The starting design, a 73-residue minibinder, was modelled against a RimJ/RimL-family protein N-acetyltransferase from Thalassobaculum. All structures and effects described here came from computation, and none was measured experimentally.

Target sequence: MDLSSLEIETERLRLRAYRADDARDIFDAVTPEICEYMTFNPAQSVDEIRELGRKWLVLAAEGREVAVPIREKASTRFLGMGGIHYRKHQRPDLGIWIRADAQGQGYGREAIVGLIGYVRDVLREADVLYVAAEENHRSRRISESLGGELCGSDIVQRPCGPLYPGVIYRIALS

Starting design: MKTIREILYEFLEEVEKRFQVEVYKKEEIVEIFESLGVDIDIFRFQVKTKDGEEKNAEIERNEDGEFEISVYD

This is the structural model for those sequences.
């Protein structure tokens, strides 16, 4: 299924598939603090984000992955990114990050609930995997509050650092 | 009787042989897995080809308790 038409509305948020005009906002929001729990280094320029974005657009059209800017409905303020990733054409992974100055307001959980609704109702999947850094207790609590059960590990080599330990939860959708 | 460490090392070496890739930092991977203490259904890590290209590797337990191994982009 083409994922490039993804659009989700929640109480406070609008989520939609990445478009090229999102690149500046993404670049401005990614800080070393955000990257601590993620598997990527901060981009050095908006053009690096645009290059990644070209890949995201192709993957969304192919139904393999969609990068999802998260915005506040009232102001259109960029709050972070979600993602839906089909590894090996199987049940999808969800991932999320919220910009540092918007954390602690329930936006992450609200966005994940919205993404789960899309995966359940539009993509028609029976379960989803949620991947979080081992030490990201806030993110792990979101999955657990939604009935997620710990089922695996995702260990990633960062370009210039130690291995990045992550955990995988399975969340049943029906 | 094999320990979980011995089992993990055997799987990592099997990935290398079957897919012609390098799993480097094997001891560090095994240590992280042990510290997490999860029953594995899914175990994901990264590998490199001889040309230095990074790929994803996954070991997944099926319902019969057998492990399936894959390497993918």
């Amino acid at each position: 299924m083409d994922l490039s038409s993804l659009e989700i509305e929640t109480e406070r948020l609008r989520l939609r598939a990445y478009r090229a005009d999102d690149a500046r906002d993404i670049f401005d929001a990614v800080t070393p603090e955000i990257c601590e729990y993620m598997t990527f280094n901060p981009a050095q320029s908006v053009d690096e984000i645009r290059e990644l974005g070209r890949k995201w657009l192709v993957l969304a059209a192919e139904g393999r992955e969609v990068a999802v800017p998260i915005r506040e409905k009232a102001s259109t303020r960029f709050l972070g990114m979600g993602g839906i990733h089909y590894r090996k054409h199987q049940r999808p992974d969800l991932g999320i990050w919220i910009r540092a100055d918007a954390q602690g307001q329930g936006y992450g959980r609200e966005a994940i609930v919205g993404l789960i609704g899309y995966v359940r109702d539009v993509l028609r999947e029976a379960d989803v995997l949620y991947v979080a850094a081992e030490e990201n207790h806030r993110s792990r609590r979101i999955s657990e509050s939604l009935g997620g059960e710990l089922c695996g590990s995702d260990i990633v080599q960062r370009p210039c650092g130690p291995l990045y330990p992550g955990v995988i939860y399975r969340i049943a959708l029906s | 009787m094999k320990t979980i460490r011995e089992i993990l090392y055997e799987f990592l070496e099997e990935v290398e042989k079957r897919f012609q890739v390098e799993v480097y930092k094997k001891e560090e991977i095994v240590e992280i897995f042990e510290s997490l203490g999860v029953d594995i259904d899914i175990f994901r890590f990264q590998v490199k080809t001889k040309d230095g290209e990074e790929k994803n590797a996954e070991i997944e337990r099926n319902e019969d308790g057998e492990f399936e191994i894959s390497v993918y982009d």

The binder's first strand and the preceding loop paired with a target strand, through backbone hydrogen bonds from D41, I42 and R44 to target C151, S153 and I155. On one side, binder helix 2 and a nearby loop covered target I155, L163 and P165. On the other, binder E58, E60 and Y72 met a basic target loop containing R87, K88 and R91. Throughout, residues numbered up to 73 belong to the binder and higher numbers to the target. Each mutant was compared with the parent, the best design at that point.

The predicted effect of E60→R was strongly negative. E60, on strand 2, had formed salt bridges with target K88 and R91, and the mutant could not be placed reliably. Arginine probably turned attraction to this basic loop into repulsion.

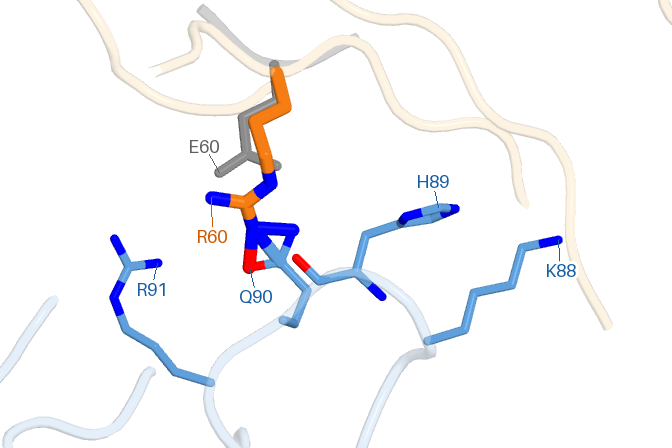
E60→R near target K88, H89, Q90 and R91, with the old side chain gray, the new one orange and target residues blue, as in all close-ups. Only one of the repeated predictions is pictured each time, with dashes for its possible hydrogen bonds; the text follows the consensus of the predictions, so the two can differ.

R44→F + K55→L also had a strongly negative predicted effect, leaving no dependable binding mode. R44 had formed salt bridges with target D93 and D154 and lain against R87 and I168, whereas K55, on strand 2, had no stable contact. The lost salt bridges were the likelier cause, although the edits were not separated.

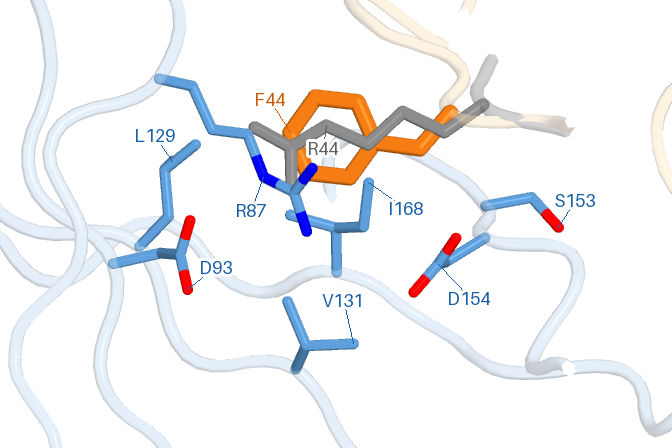
R44→F among target R87, D93, D154 and I168.

For K25→L, the prediction was strongly negative. The loop lysine had rested against target L163, and with leucine the binder's position became uncertain. Leucine would ordinarily suit such a neighbour, so the contacts did not explain the result.

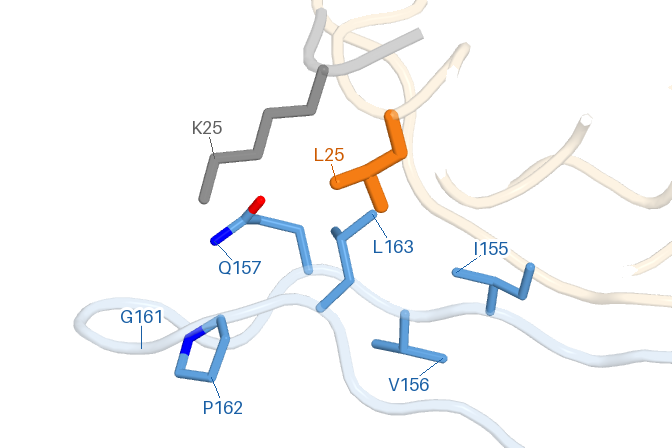
K25→L near target Q157, P162 and L163, with the mutant superimposed on the parent's pose.

E28→F gave a negative predicted effect. E28, on helix 2, had lain against target L163, but phenylalanine only grazed I155, and binder I29 lost L163 as well. The rigid ring may have fitted poorly where the helix met this target loop.

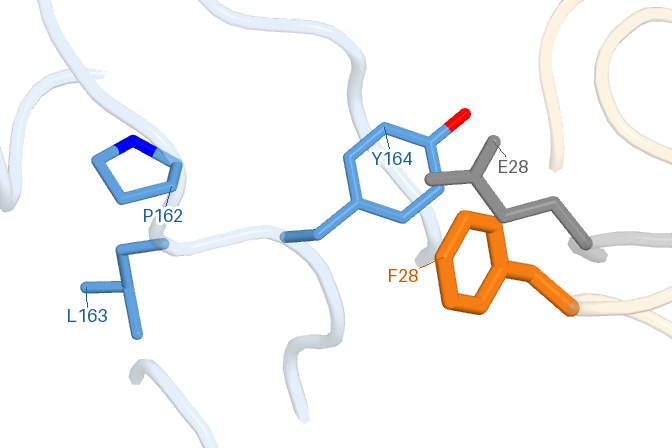
E28→F beside target P162, L163 and Y164.

Y24→F was predicted to be neutral. The loop tyrosine had leaned on target Q157, which phenylalanine only brushed, suggesting that neither the hydroxyl nor close contact mattered much here.

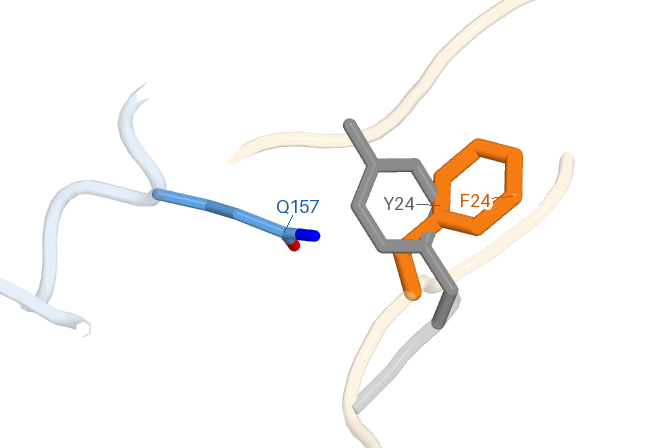
Y24→F next to target Q157.

The predicted effect of I42→L was likewise neutral. Leucine kept the strand's backbone bonds to target C151 and S153 and the contact with I168. It lost L129, and binder E60 lost its salt bridge to K88, without evident cost.

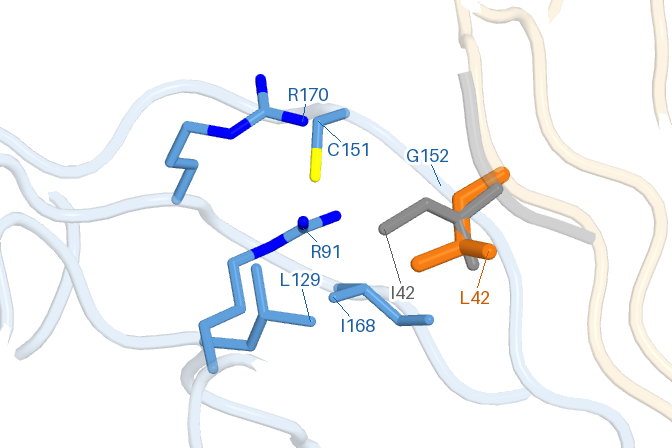
I42→L near target L129, C151 and I168.

With R44→L, the predicted effect was strongly negative, and no reliable pose remained. Leucine could offer a greasy surface to target I168 but no charge for D93 or D154. Replacing R44 alone was thus enough to unsettle the modelled complex.

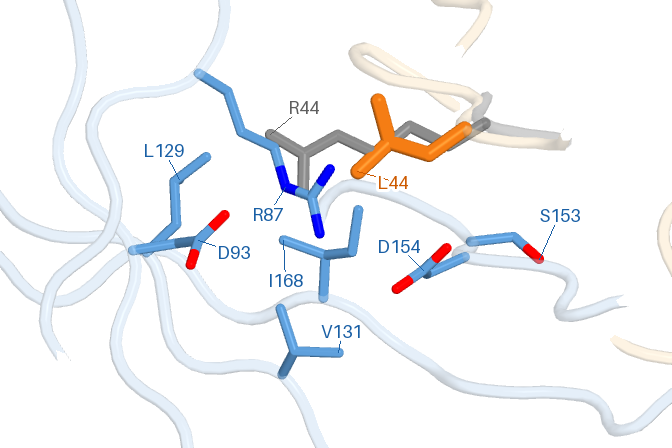
R44→L among target R87, D93, D154 and I168.

K25→V + Q46→K was negative in the prediction. K25 had touched target L163, and Q46, on strand 1, had hydrogen-bonded to the Q157 backbone; neither replacement held a contact. Binder Y24, E28 and I29 also lost their hold on Q157 or L163, while D41 gained contact with C151. This end of the interface appeared to loosen, but neither edit could be singled out.

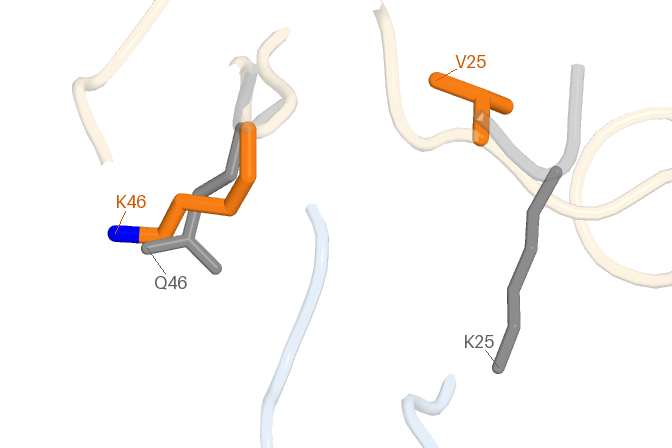
K25→V + Q46→K, with the parent superimposed on the new pose and no target residue close enough to draw.

The predicted effect of R44→K was strongly negative. Although the charge was conserved, the mutant had no well-defined placement. Arginine's longer reach and flat guanidinium group, which donates several hydrogen bonds, were probably needed to engage target D93 and D154 while lying against R87.

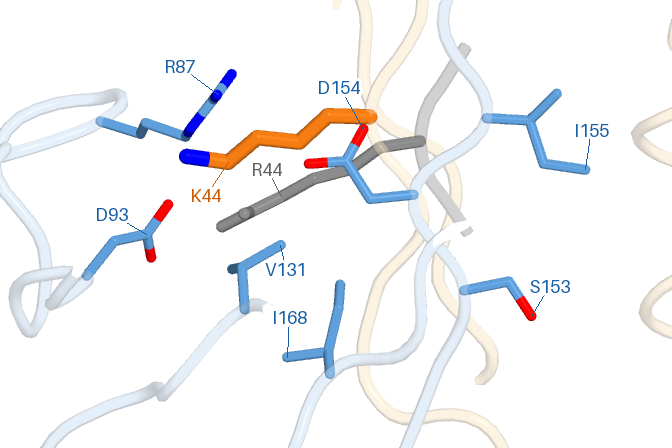
R44→K near target R87, D93 and D154, with the mutant superimposed on the parent's pose.

R44→Y + Q46→M produced a strongly negative predicted effect and no trustworthy pose. Tyrosine could not replace the salt bridges to target D93 and D154, and methionine lacked the amide that had bonded to Q157. Given the earlier mutants, losing R44 could have been sufficient.

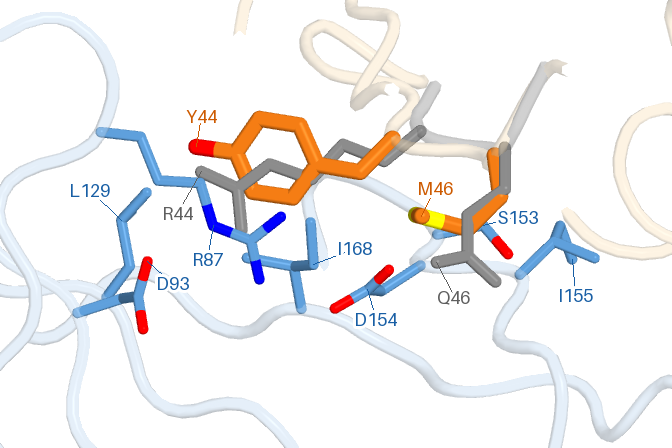
R44→Y + Q46→M near target R87, D93, D154 and I155.

For I40→L, the predicted effect was positive. In the loop before strand 1, isoleucine had only skimmed target C151, whereas leucine settled against L150, C151 and G152. Moving the branch point away from the backbone probably let the side chain lie more closely along the target strand. This mutant became the parent.

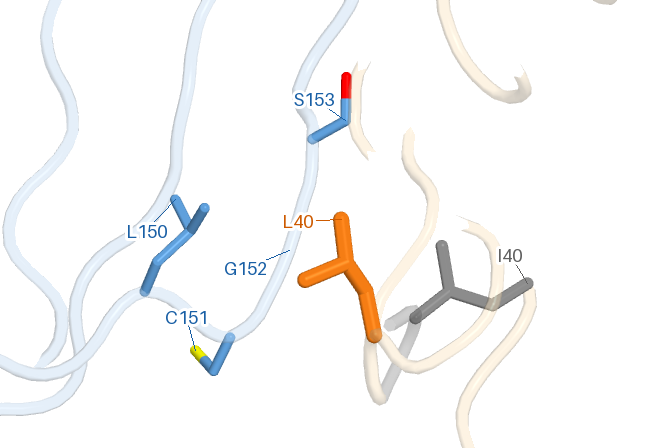
I40→L along target L150, C151, G152 and S153.

E60→F had a negative predicted effect. The ring met target H89 but gave up the salt bridges to K88 and R91. Elsewhere, binder V38 and F43 gained contacts with the target strand while F33 and L36 lost them. Together with E60→R, this suggested that the basic loop favored an acidic partner, with charge removal less damaging than reversal.

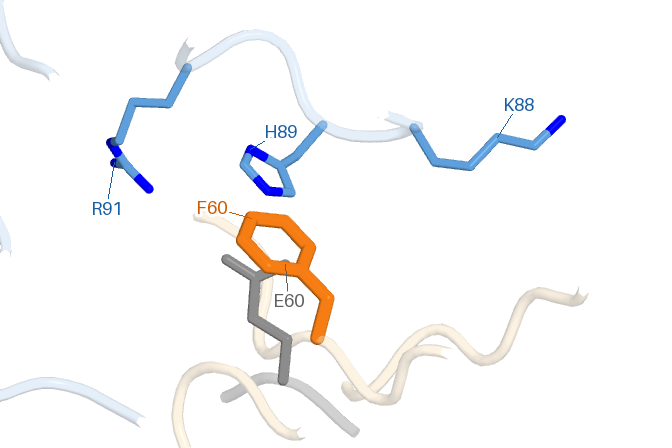
E60→F beside target K88, H89 and R91.

F43→L came out positive in the prediction. On strand 1, phenylalanine had made only marginal contact with target S153, while leucine rested on I155. Binder F33 shifted from S153 and I155 to G152, L36 reached L150 and G152, and L40 lost L150. The smaller side chain may have eased the fit of helix 2 against the target strand. The edit was carried forward with I40→L.

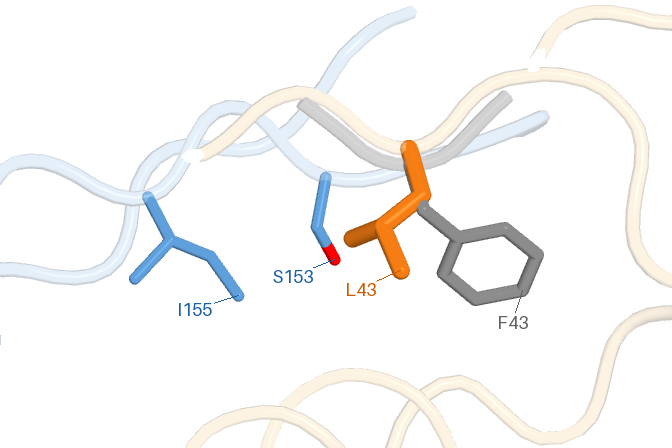
F43→L near target S153 and I155.

The predicted effect of F33→V + D39→P was positive. On helix 2, V33 contacted target I155 where phenylalanine had contacted G152. In the loop, D39 had had no stable partner, but proline lay against L150 and C151. Binder L36 moved from L150 and G152 to E134 and P165, V38 gained L150, and D41 lost its salt bridge to R170. Closer nonpolar packing and a stiffer loop could both have helped, though neither edit was tested alone. Both entered the parent.

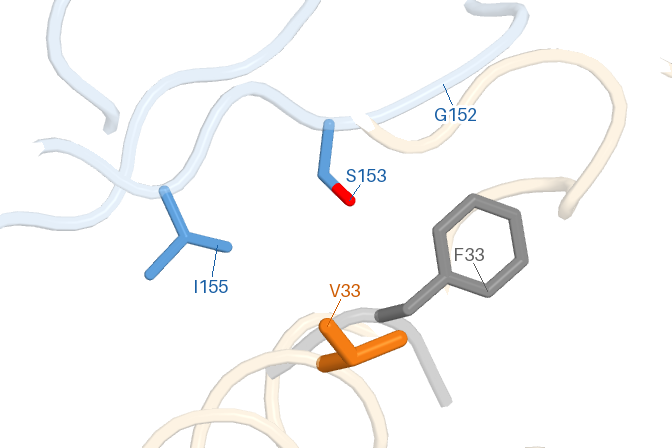
F33→V near target G152, S153 and I155.

E58→I was neutral in its predicted effect. Isoleucine, on strand 2, made no lasting contact in place of the salt bridge to target K88, and binder S70 and Y72 also lost contacts with the basic loop. Gains elsewhere, including a salt bridge from R44 to D154 and a hydrogen bond from E54 to Q157, may have compensated. The parent was retained.

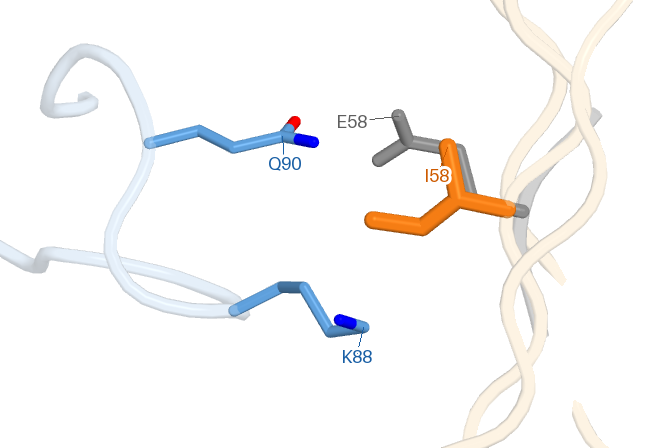
E58→I near target K88 and Q90.

R44→L + E54→L had a negative predicted effect. Position 54, on strand 2, only grazed target Q157 with either side chain. L44 kept the backbone bonds to S153 and I155 and the packing against R87, D154 and I168, but lost the salt bridge to D93, the likely cause of the decline. Unlike the earlier R44→L mutant, this one held its pose, perhaps because of the improved packing it inherited.

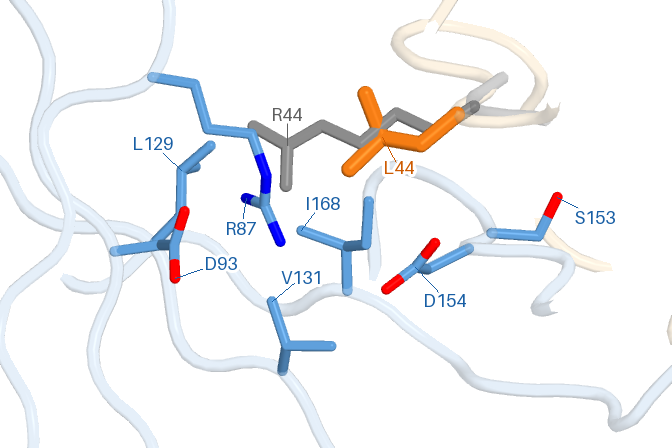
R44→L among target R87, D93, D154 and I168.

E28→M left the prediction essentially unchanged. In this parent, E28 both touched target L163 and hydrogen-bonded to its backbone, and methionine kept only the packing. A flexible, unbranched chain seemed acceptable where phenylalanine, in an earlier parent, had fared worse.

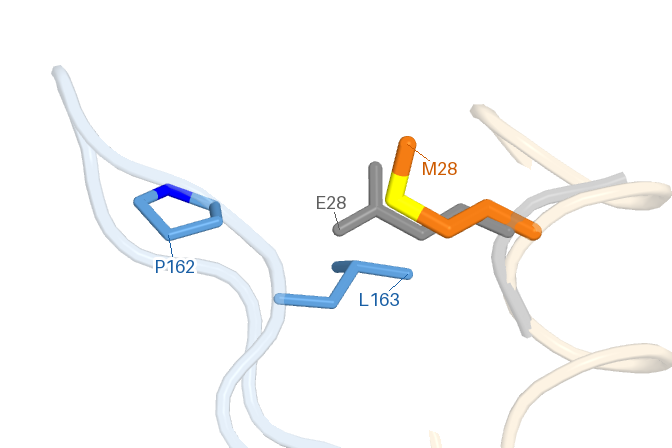
E28→M beside target P162 and L163.

The predicted effect of Q46→P + E54→R was neutral. Proline stayed against target Q157 without the hydrogen bond, and R54 only brushed Q157 and R158. Binder K25 gained a hydrogen bond to Q157 and R44 a salt bridge to D154, while S70 and Y72 lost contact with K88. These exchanges appeared to balance, and the parent was kept.

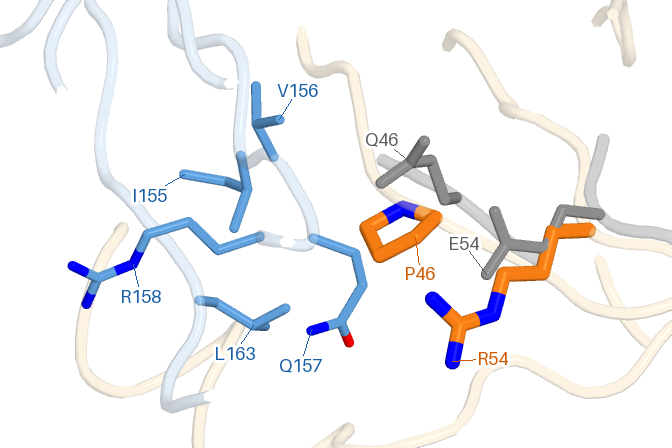
Q46→P + E54→R near target V156, Q157 and R158.

The best design overall carried F33→V + D39→P + I40→L + F43→L. Its predicted interface was confidently placed and much more favorable than that of the starting design.

Final design: MKTIREILYEFLEEVEKRFQVEVYKKEEIVEIVESLGVPLDILRFQVKTKDGEEKNAEIERNEDGEFEISVYD

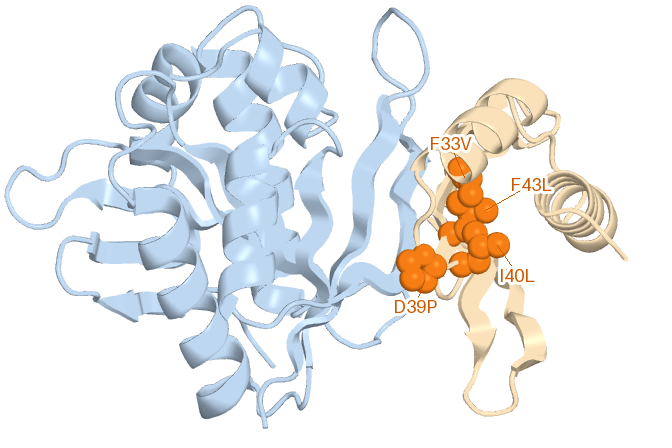
The final complex, with the target pale blue, the binder pale orange and the side chains that differ from the start shown as orange spheres.

Overall, the predictions favored a binder that paired its backbone with target C151, S153 and I155 through positions 41, 42 and 44. They favored arginine specifically at 44, facing D93 and D154, and glutamate at 60, facing K88 and R91. The gains came from nonpolar residues around the target's L150–I155 strand: leucine at 40 and 43, and V33 together with P39. Aliphatic I29, I32 and L36 completed the cover over I155, L163 and P165, while either isoleucine or leucine served at 42. Positions 24 and 58 tolerated the nonpolar replacements tried, and 28 accepted methionine. The predictions argued against replacing R44, even with lysine, against a basic or aromatic residue at 60, and against phenylalanine at 28. K25 was also best left in place, although the reason remained unclear.